Scientist: The surface our antibody covers is mostly helical, with an exposed hydrophobic patch ringed by charged side chains. The target is a Mycobacteriales protein containing a three-helix bundle dimerization domain.

Target: MTTDEEIRQVGHVVERLVRKHPEVAREAIAAAVHDAHSHFDGCRIRDFVPLFVERRAHEQLRSGMRTIVKMSAGAAL

Starting heavy and light variable domains: VH: DVQLKQSGPGLVQPSQSLSITCTVSGFSLANYAIHWVRQSPGKGLEWLGVIASKGDAEYNAAFISRLTISKDNSKSQVFFKMNSLQANDTGIYYCGRHTHTYSIKYWGQGTSVTVSS VL: DIQMTQTTSSLSASLGDRVTISCRASQDIDDFLNWYQQKPDGTVKLLIYYADNLESGVPSRFSGSGSGTDYSLTISNLEQEDIATYFCQQSYTHLFTFGGGTKLEIK

In silico complex, binder last:
Amino acid sequence: MTTDEEIRQVGHVVERLVRKHPEVAREAIAAAVHDAHSHFDGCRIRDFVPLFVERRAHEQLRSGMRTIVKMSAGAAL
Amino acid sequence: DVQLKQSGPGLVQPSQSLSITCTVSGFSLANYAIHWVRQSPGKGLEWLGVIASKGDAEYNAAFISRLTISKDNSKSQVFFKMNSLQANDTGIYYCGRHTHTYSIKYWGQGTSVTVSS
Amino acid sequence: DIQMTQTTSSLSASLGDRVTISCRASQDIDDFLNWYQQKPDGTVKLLIYYADNLESGVPSRFSGSGSGTDYSLTISNLEQEDIATYFCQQSYTHLFTFGGGTKLEIK
Repeated sequence: MTTDEEIRQVGHVVERLVRKHPEVAREAIAAAVHDAHSHFDGCRIRDFVPLFVERRAHEQLRSGMRTIVKMSAGAAL
Repeated sequence: DVQLKQSGPGLVQPSQSLSITCTVSGFSLANYAIHWVRQSPGKGLEWLGVIASKGDAEYNAAFISRLTISKDNSKSQVFFKMNSLQANDTGIYYCGRHTHTYSIKYWGQGTSVTVSS
Repeated sequence: DIQMTQTTSSLSASLGDRVTISCRASQDIDDFLNWYQQKPDGTVKLLIYYADNLESGVPSRFSGSGSGTDYSLTISNLEQEDIATYFCQQSYTHLFTFGGGTKLEIK
């Protein structure tokens, strides 16, 4: 898989996560995906990097959404 | 048109080796990983391994001691070789192209393999 | 390994019926779940990816649902060409595992 194809597939990760997290701004999703992507720079088999990125970014967004809800509720008090 | 065409023997004696060639068209092997999956009466569909676009292979731990996957990008061919076949290795063996949805979208037609008991 | 279970190994239905095929994962797989159709001649094709996304060229009478450990494939308005075995597959890890399959027959 070429570097250009890997970047294209990571772009598809962003689009899928935007659909899964309609309450999160696209910019925040793109930042989570970019952060997850840099985590796997050393991966030997690059064909699976988009899967690893999506799984990591998805977990981060789910955890971040729960944190955001808690912070918003606390702030309202 | 994306196609994967498989060859190789249909009948294998116990302890012999199985060799299957998966010939691809409509895409470059340099750009896509190729999975191998088998279907057997005892275990259903079972992932065997993958050859990366860059040529590194990864194997199911149960098969790593007797399975080798390799390829020749210039011939558009992926080579599957499994040693020491036994009766429970009887089944249909498939090659398939990895896709960006972490699935196998394009499958070969399958190679039916019978190992006499 | 993540075990995928399809408890119904075969079912029969009539043309025009709605059928649902179930799949359970041994752990939460976060919608990393695909569905495949294997025709009697051995031809395999991808139907659904990410639990509920219809693959290009697949008829809209196919749909996926579920989350966590429990997933389903639904076929509405069953047609003769839907005679096949249906498999779920997890991609939560790159070490793919498949369900045992559900064979669908038309009575």

Colleague: Every structure and binding verdict here comes from computation, not experiment. Numbering runs sequentially along each chain. Each design is compared with the parent, the best so far.

Scientist: Could light aspartate 31 to lysine, tyrosine 92 to phenylalanine and threonine 93 to leucine tighten the hold?

Colleague: No, the predicted hold is far looser, with no reliable pose. Light Asp31 pairs with target Lys20, so lysine probably brings repulsion. Light Tyr92 rests against target Arg55, which Thr93 only grazes.

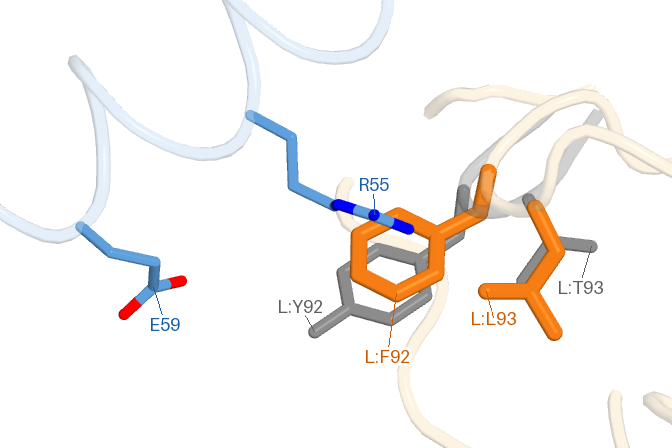
Light tyrosine 92 to phenylalanine and threonine 93 to leucine near target Arg55 and Glu59, with old side chains gray, new orange and target blue. Each close-up shows one of several predicted models, with close polar atoms joined by dashes; the text counts only contacts that most of the models share.

Scientist: Do heavy valine 50 to aspartate and light tyrosine 50 to phenylalanine disrupt association?

Colleague: Yes, severely in the prediction, leaving no trustworthy pose. Aspartate would put charge against target Phe48, where valine packs. Phenylalanine lacks the hydroxyl for hydrogen bonding to target Arg16 and Glu54. Either could hurt.

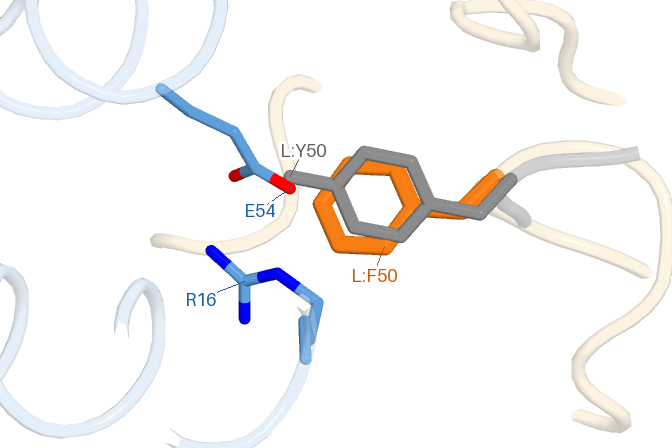
Light tyrosine 50 to phenylalanine, overlaid on the parent's pose, near target Arg16 and Glu54.

Scientist: What happens with heavy alanine 33 to lysine, alanine 52 to arginine and glutamate 58 to valine?

Colleague: Predicted binding gets much weaker, and placement is uncertain. Both alanines sit by target Asp47, perhaps too snugly for long side chains, despite the complementary charge. Heavy Glu58 only brushes target Ile45 and Phe48.

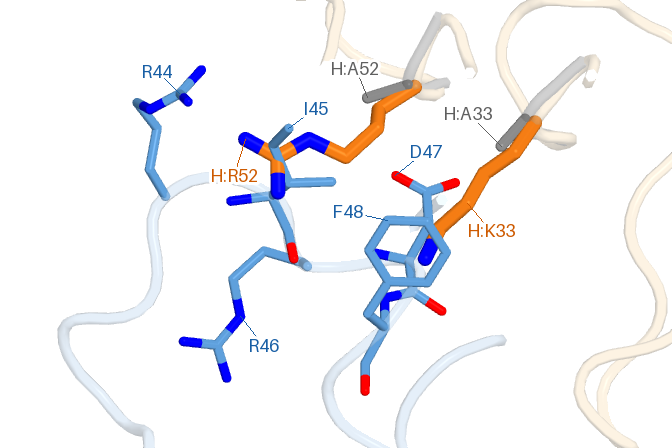
Heavy alanine 33 to lysine and alanine 52 to arginine, overlaid on the parent's pose, beside target Arg44 through Phe48.

Scientist: Could heavy serine 53 to tyrosine and tyrosine 102 to tryptophan, with light histidine 94 to leucine, grip better?

Colleague: No, the modelled grip is far looser, without a dependable pose. Heavy Ser53 hydrogen bonds to target Met1 and Asp47, heavy Tyr102 fits against Pro50 and Leu51, and light His94 against Phe48 and Phe52. Larger rings may not fit.

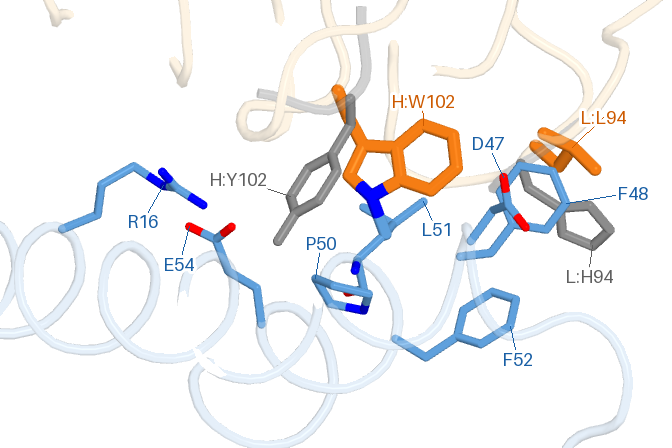
Heavy tyrosine 102 to tryptophan and light histidine 94 to leucine around target Phe48, Pro50, Leu51 and Phe52.

Scientist: Do heavy serine 53 to glycine and light phenylalanine 32 to histidine disrupt association?

Colleague: No, predicted association improves, making this the parent. Light His32 trades packing on target Leu51, Glu54 and Arg55 for a hydrogen bond to Glu54, plausibly suiting that charged rim. Heavy Gly53 loses serine's contacts, and neither mutation is tested alone.

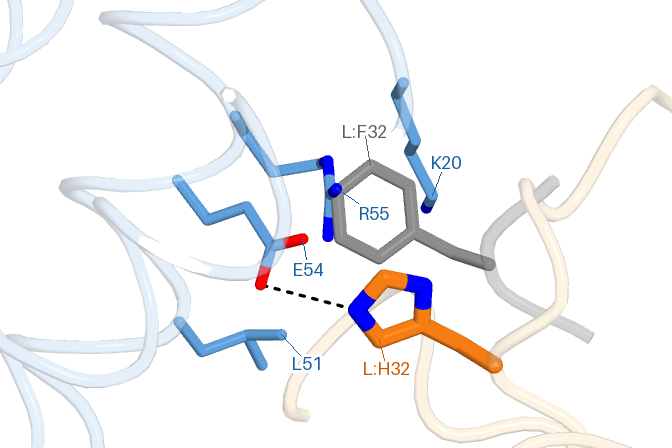
Light phenylalanine 32 to histidine among target Lys20, Leu51, Glu54 and Arg55.

Scientist: What about heavy histidine 98 to arginine, with light aspartate 30 to proline and histidine 32 to isoleucine?

Colleague: Computed binding gets much weaker, with no settled pose. Proline cannot keep light Asp30's salt bridge to target Lys20, nor isoleucine the Glu54 hydrogen bond. Arginine may crowd target Asp47 and Phe48.

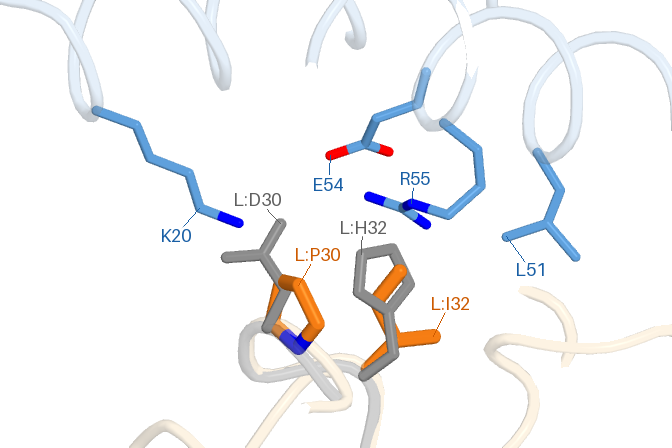
Light aspartate 30 to proline and histidine 32 to isoleucine, overlaid on the parent's pose, near target Lys20 and Glu54.

Scientist: Could heavy alanine 52 to aspartate and alanine 57 to threonine, with light tyrosine 92 to glycine, tighten things?

Colleague: No, the predicted hold stays similar, so the parent stands. Heavy Asp52 still packs on target Ile45 but approaches the like-charged Asp47. Heavy Thr57 hardly engages. Light Gly92 replaces packing on target Arg55 with a backbone hydrogen bond.

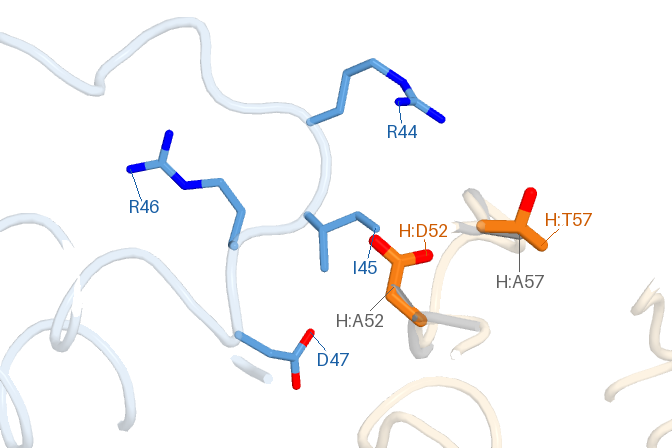
Heavy alanine 52 to aspartate and alanine 57 to threonine beside target Arg44 through Asp47.

Scientist: Do heavy alanine 52 to aspartate and glycine 53 to serine disrupt association?

Colleague: Yes, the predicted disruption is large. Heavy Ser53 bonds to target Met1's backbone, while heavy Asn31 stops doing so. Heavy Asp52 again nears target Asp47, but the contacts don't explain so steep a drop.

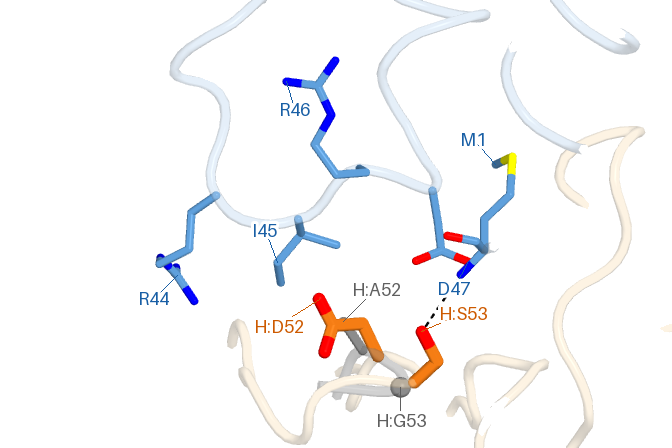
Heavy alanine 52 to aspartate and glycine 53 to serine near target Met1, Ile45 and Asp47.

Scientist: What happens with heavy tyrosine 102 to glutamate, plus light histidine 32 to alanine and tyrosine 92 to histidine?

Colleague: Predicted binding falls sharply, and no convincing pose emerges. Glutamate would put charge where heavy Tyr102 covers target Phe48, Pro50 and Leu51, a likely penalty. Alanine forfeits the Glu54 bond, and light position 92 changes its ring beside Arg55.

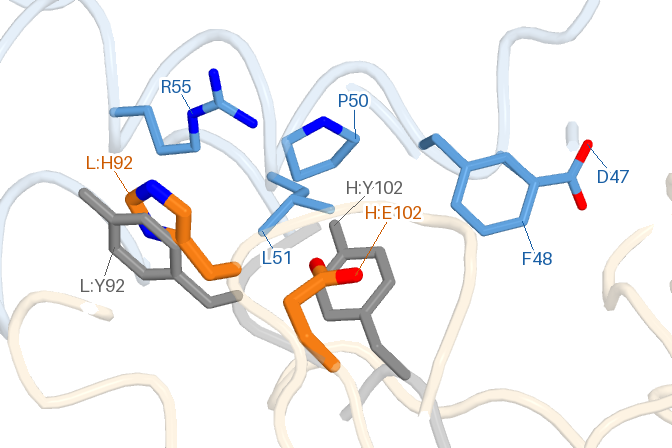
Heavy tyrosine 102 to glutamate and light tyrosine 92 to histidine near target Phe48, Pro50, Leu51 and Arg55.

Scientist: Could heavy histidine 98 to asparagine and histidine 100 to tyrosine, with light tyrosine 92 to glycine, strengthen the hold?

Colleague: Yes, the modelled hold is tighter, and this becomes the parent. Heavy Tyr100 loses histidine's hydrogen bond to target Glu5 but extends its packing from Glu5 and Gln9 to Met1. Light Gly92's backbone bonds to Arg55. Heavy Asn98 withdraws from Asp47 and largely from Phe48, perhaps making room, since heavy Ala33, Gly53 and Tyr102 gain hydrogen bonds to Asp47.

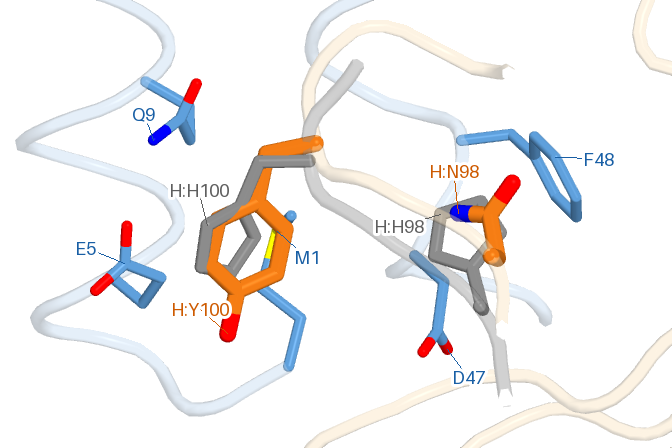
Heavy histidine 100 to tyrosine and histidine 98 to asparagine near target Met1, Glu5, Gln9, Asp47 and Phe48.

Scientist: Do heavy alanine 52 to valine and light aspartate 28 to glutamate disrupt association?

Colleague: No, predicted association is essentially unaffected, and the parent stays. Valine adds packing on target Asp47, but heavy Ala33 and Gly53 lose their bonds to it. Light Glu28 keeps aspartate's backbone bond to target Arg55 without its Arg62 salt bridge.

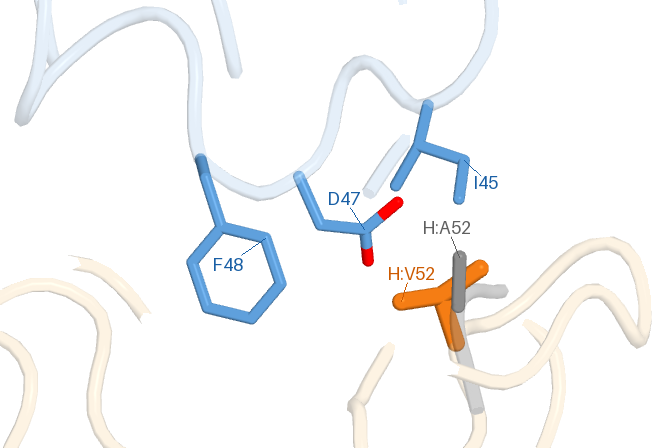
Heavy alanine 52 to valine beside target Ile45, Asp47 and Phe48.

Scientist: What about heavy valine 50 to isoleucine and tyrosine 100 to asparagine, with light tyrosine 50 to leucine?

Colleague: Expected binding gets much weaker. Isoleucine still packs on target Phe48, but heavy Asn100 gives up Met1 while bonding to Glu5. Light Leu50 touches Arg16 without tyrosine's hydrogen bonds to it and Glu54. Losing either ring could matter.

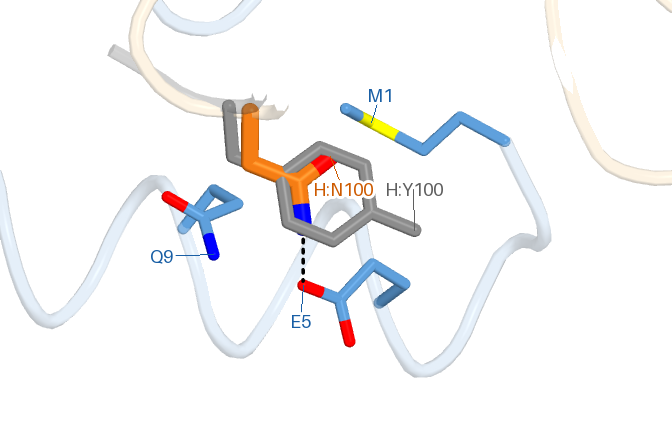
Heavy tyrosine 100 to asparagine near target Met1, Glu5 and Gln9.

Scientist: Could heavy alanine 52 to aspartate, glycine 53 to serine and alanine 57 to threonine tighten the hold?

Colleague: Yes, it is predicted tighter, giving a new parent. Heavy Asp52, though near target Asp47, now hydrogen bonds to Arg46's backbone. Ser53 adds bonds to Met1 and Asp47, Thr57's backbone bonds to Arg44, and heavy Glu58 gains an Arg44 salt bridge. The Asp52 and Ser53 pair fares poorly on the previous parent, so threonine, the changed background or both may enable this network.

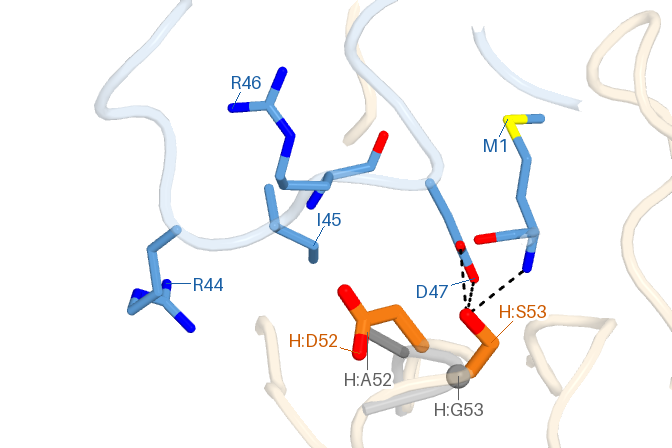
Heavy alanine 52 to aspartate and glycine 53 to serine near target Met1 and Arg44 through Asp47.

Scientist: Do light aspartate 30 to tyrosine, histidine 32 to tyrosine and tyrosine 50 to glutamate disrupt association?

Colleague: Yes, strongly in the prediction. Light Tyr30 bonds to target Glu59 but surrenders salt bridges to Arg55 and Arg62. Tyr32 bonds to Glu54 but leaves Leu51. Glu50 swaps packing on Arg16 for a salt bridge, apparently insufficient compensation.

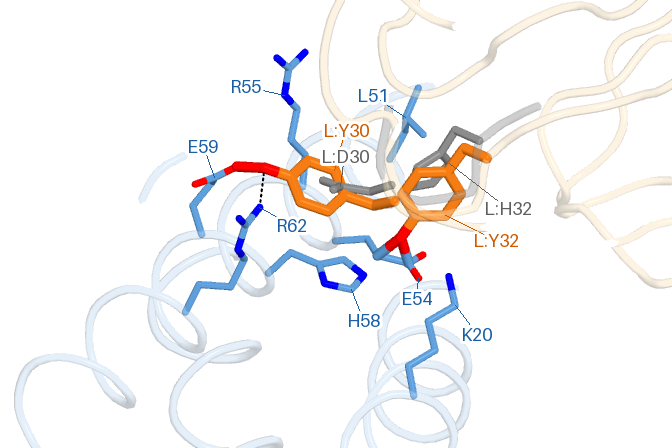
Light aspartate 30 to tyrosine and histidine 32 to tyrosine near target Glu54, Arg55, Glu59 and Arg62.

Scientist: What happens with heavy alanine 33 to isoleucine and light aspartate 31 to asparagine?

Colleague: Predicted binding gets much weaker. Isoleucine gains packing on target Asp47 and Phe48, but heavy His35 loses Phe48 and Asp52 loses Arg46, suggesting crowding. Neutral light Asn31 drops the Lys20 salt bridge, though light Asp30 picks it up.

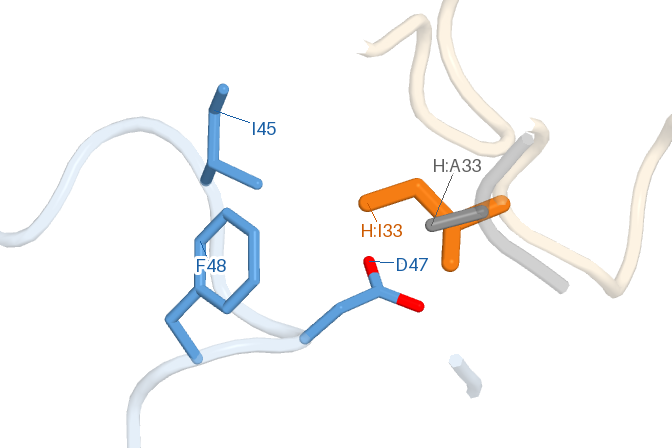
Heavy alanine 33 to isoleucine beside target Ile45, Asp47 and Phe48.

Scientist: Could heavy alanine 33 to serine and histidine 35 to asparagine, with light phenylalanine 96 to leucine, hold tighter?

Colleague: No, the computed hold is far looser, with no credible pose. Heavy Ala33 only skims target Asp47, but heavy His35 and light Phe96 both press on Phe48, so removing their rings probably opens its pocket.

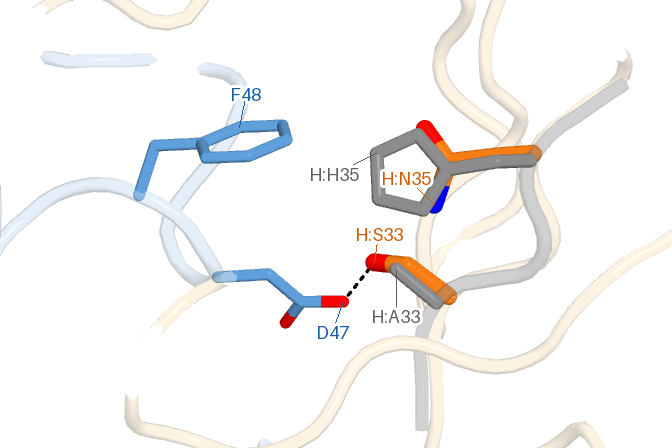
Heavy alanine 33 to serine and histidine 35 to asparagine near target Asp47 and Phe48.

Scientist: Which design is best overall?

Colleague: The one carrying heavy Asp52, Thr57, Asn98 and Tyr100 with light His32 and Gly92, and heavy Ser53 restored. It has a confidently modelled interface and far better predicted binding than the start.

Its sequences: VH: DVQLKQSGPGLVQPSQSLSITCTVSGFSLANYAIHWVRQSPGKGLEWLGVIDSKGDTEYNAAFISRLTISKDNSKSQVFFKMNSLQANDTGIYYCGRNTYTYSIKYWGQGTSVTVSS VL: DIQMTQTTSSLSASLGDRVTISCRASQDIDDHLNWYQQKPDGTVKLLIYYADNLESGVPSRFSGSGSGTDYSLTISNLEQEDIATYFCQQSGTHLFTFGGGTKLEIK

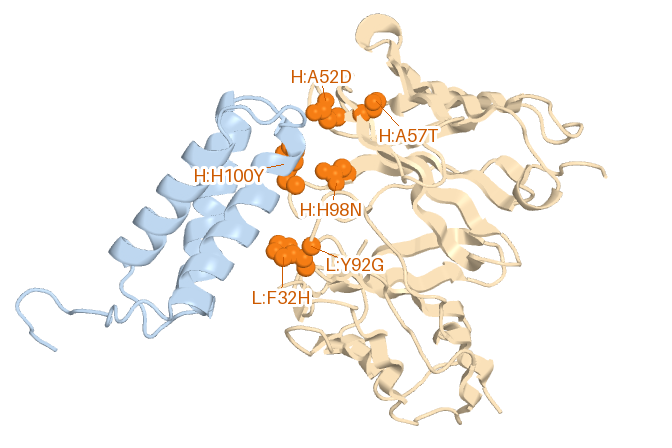
The final complex, target pale blue and binder pale orange, with side chains differing from the start as orange spheres.

Scientist: So what does this target want?

Colleague: The predictions favor enclosing target Phe48 with heavy His35, Val50 and Tyr102 and light His94 and Phe96. Aromatic rings suit its other faces too: heavy Tyr100 on Met1, Glu5 and Gln9, and light Tyr50 on Arg16. The stretch from Arg44 to Asp47 takes compact hydrogen-bonding residues at heavy 52, 53 and 57, which work in combination. Acids answer the basic rim: heavy Asp56 and Glu58 for Arg44, and light Asp28, Asp30 and Asp31 for Lys20, Arg55 and Arg62.

Though mutations tested together share the blame, the predictions argue against charge on the hydrophobic patch, bulk at heavy 33, and removing the rings around Phe48 or the light-chain acids facing that rim.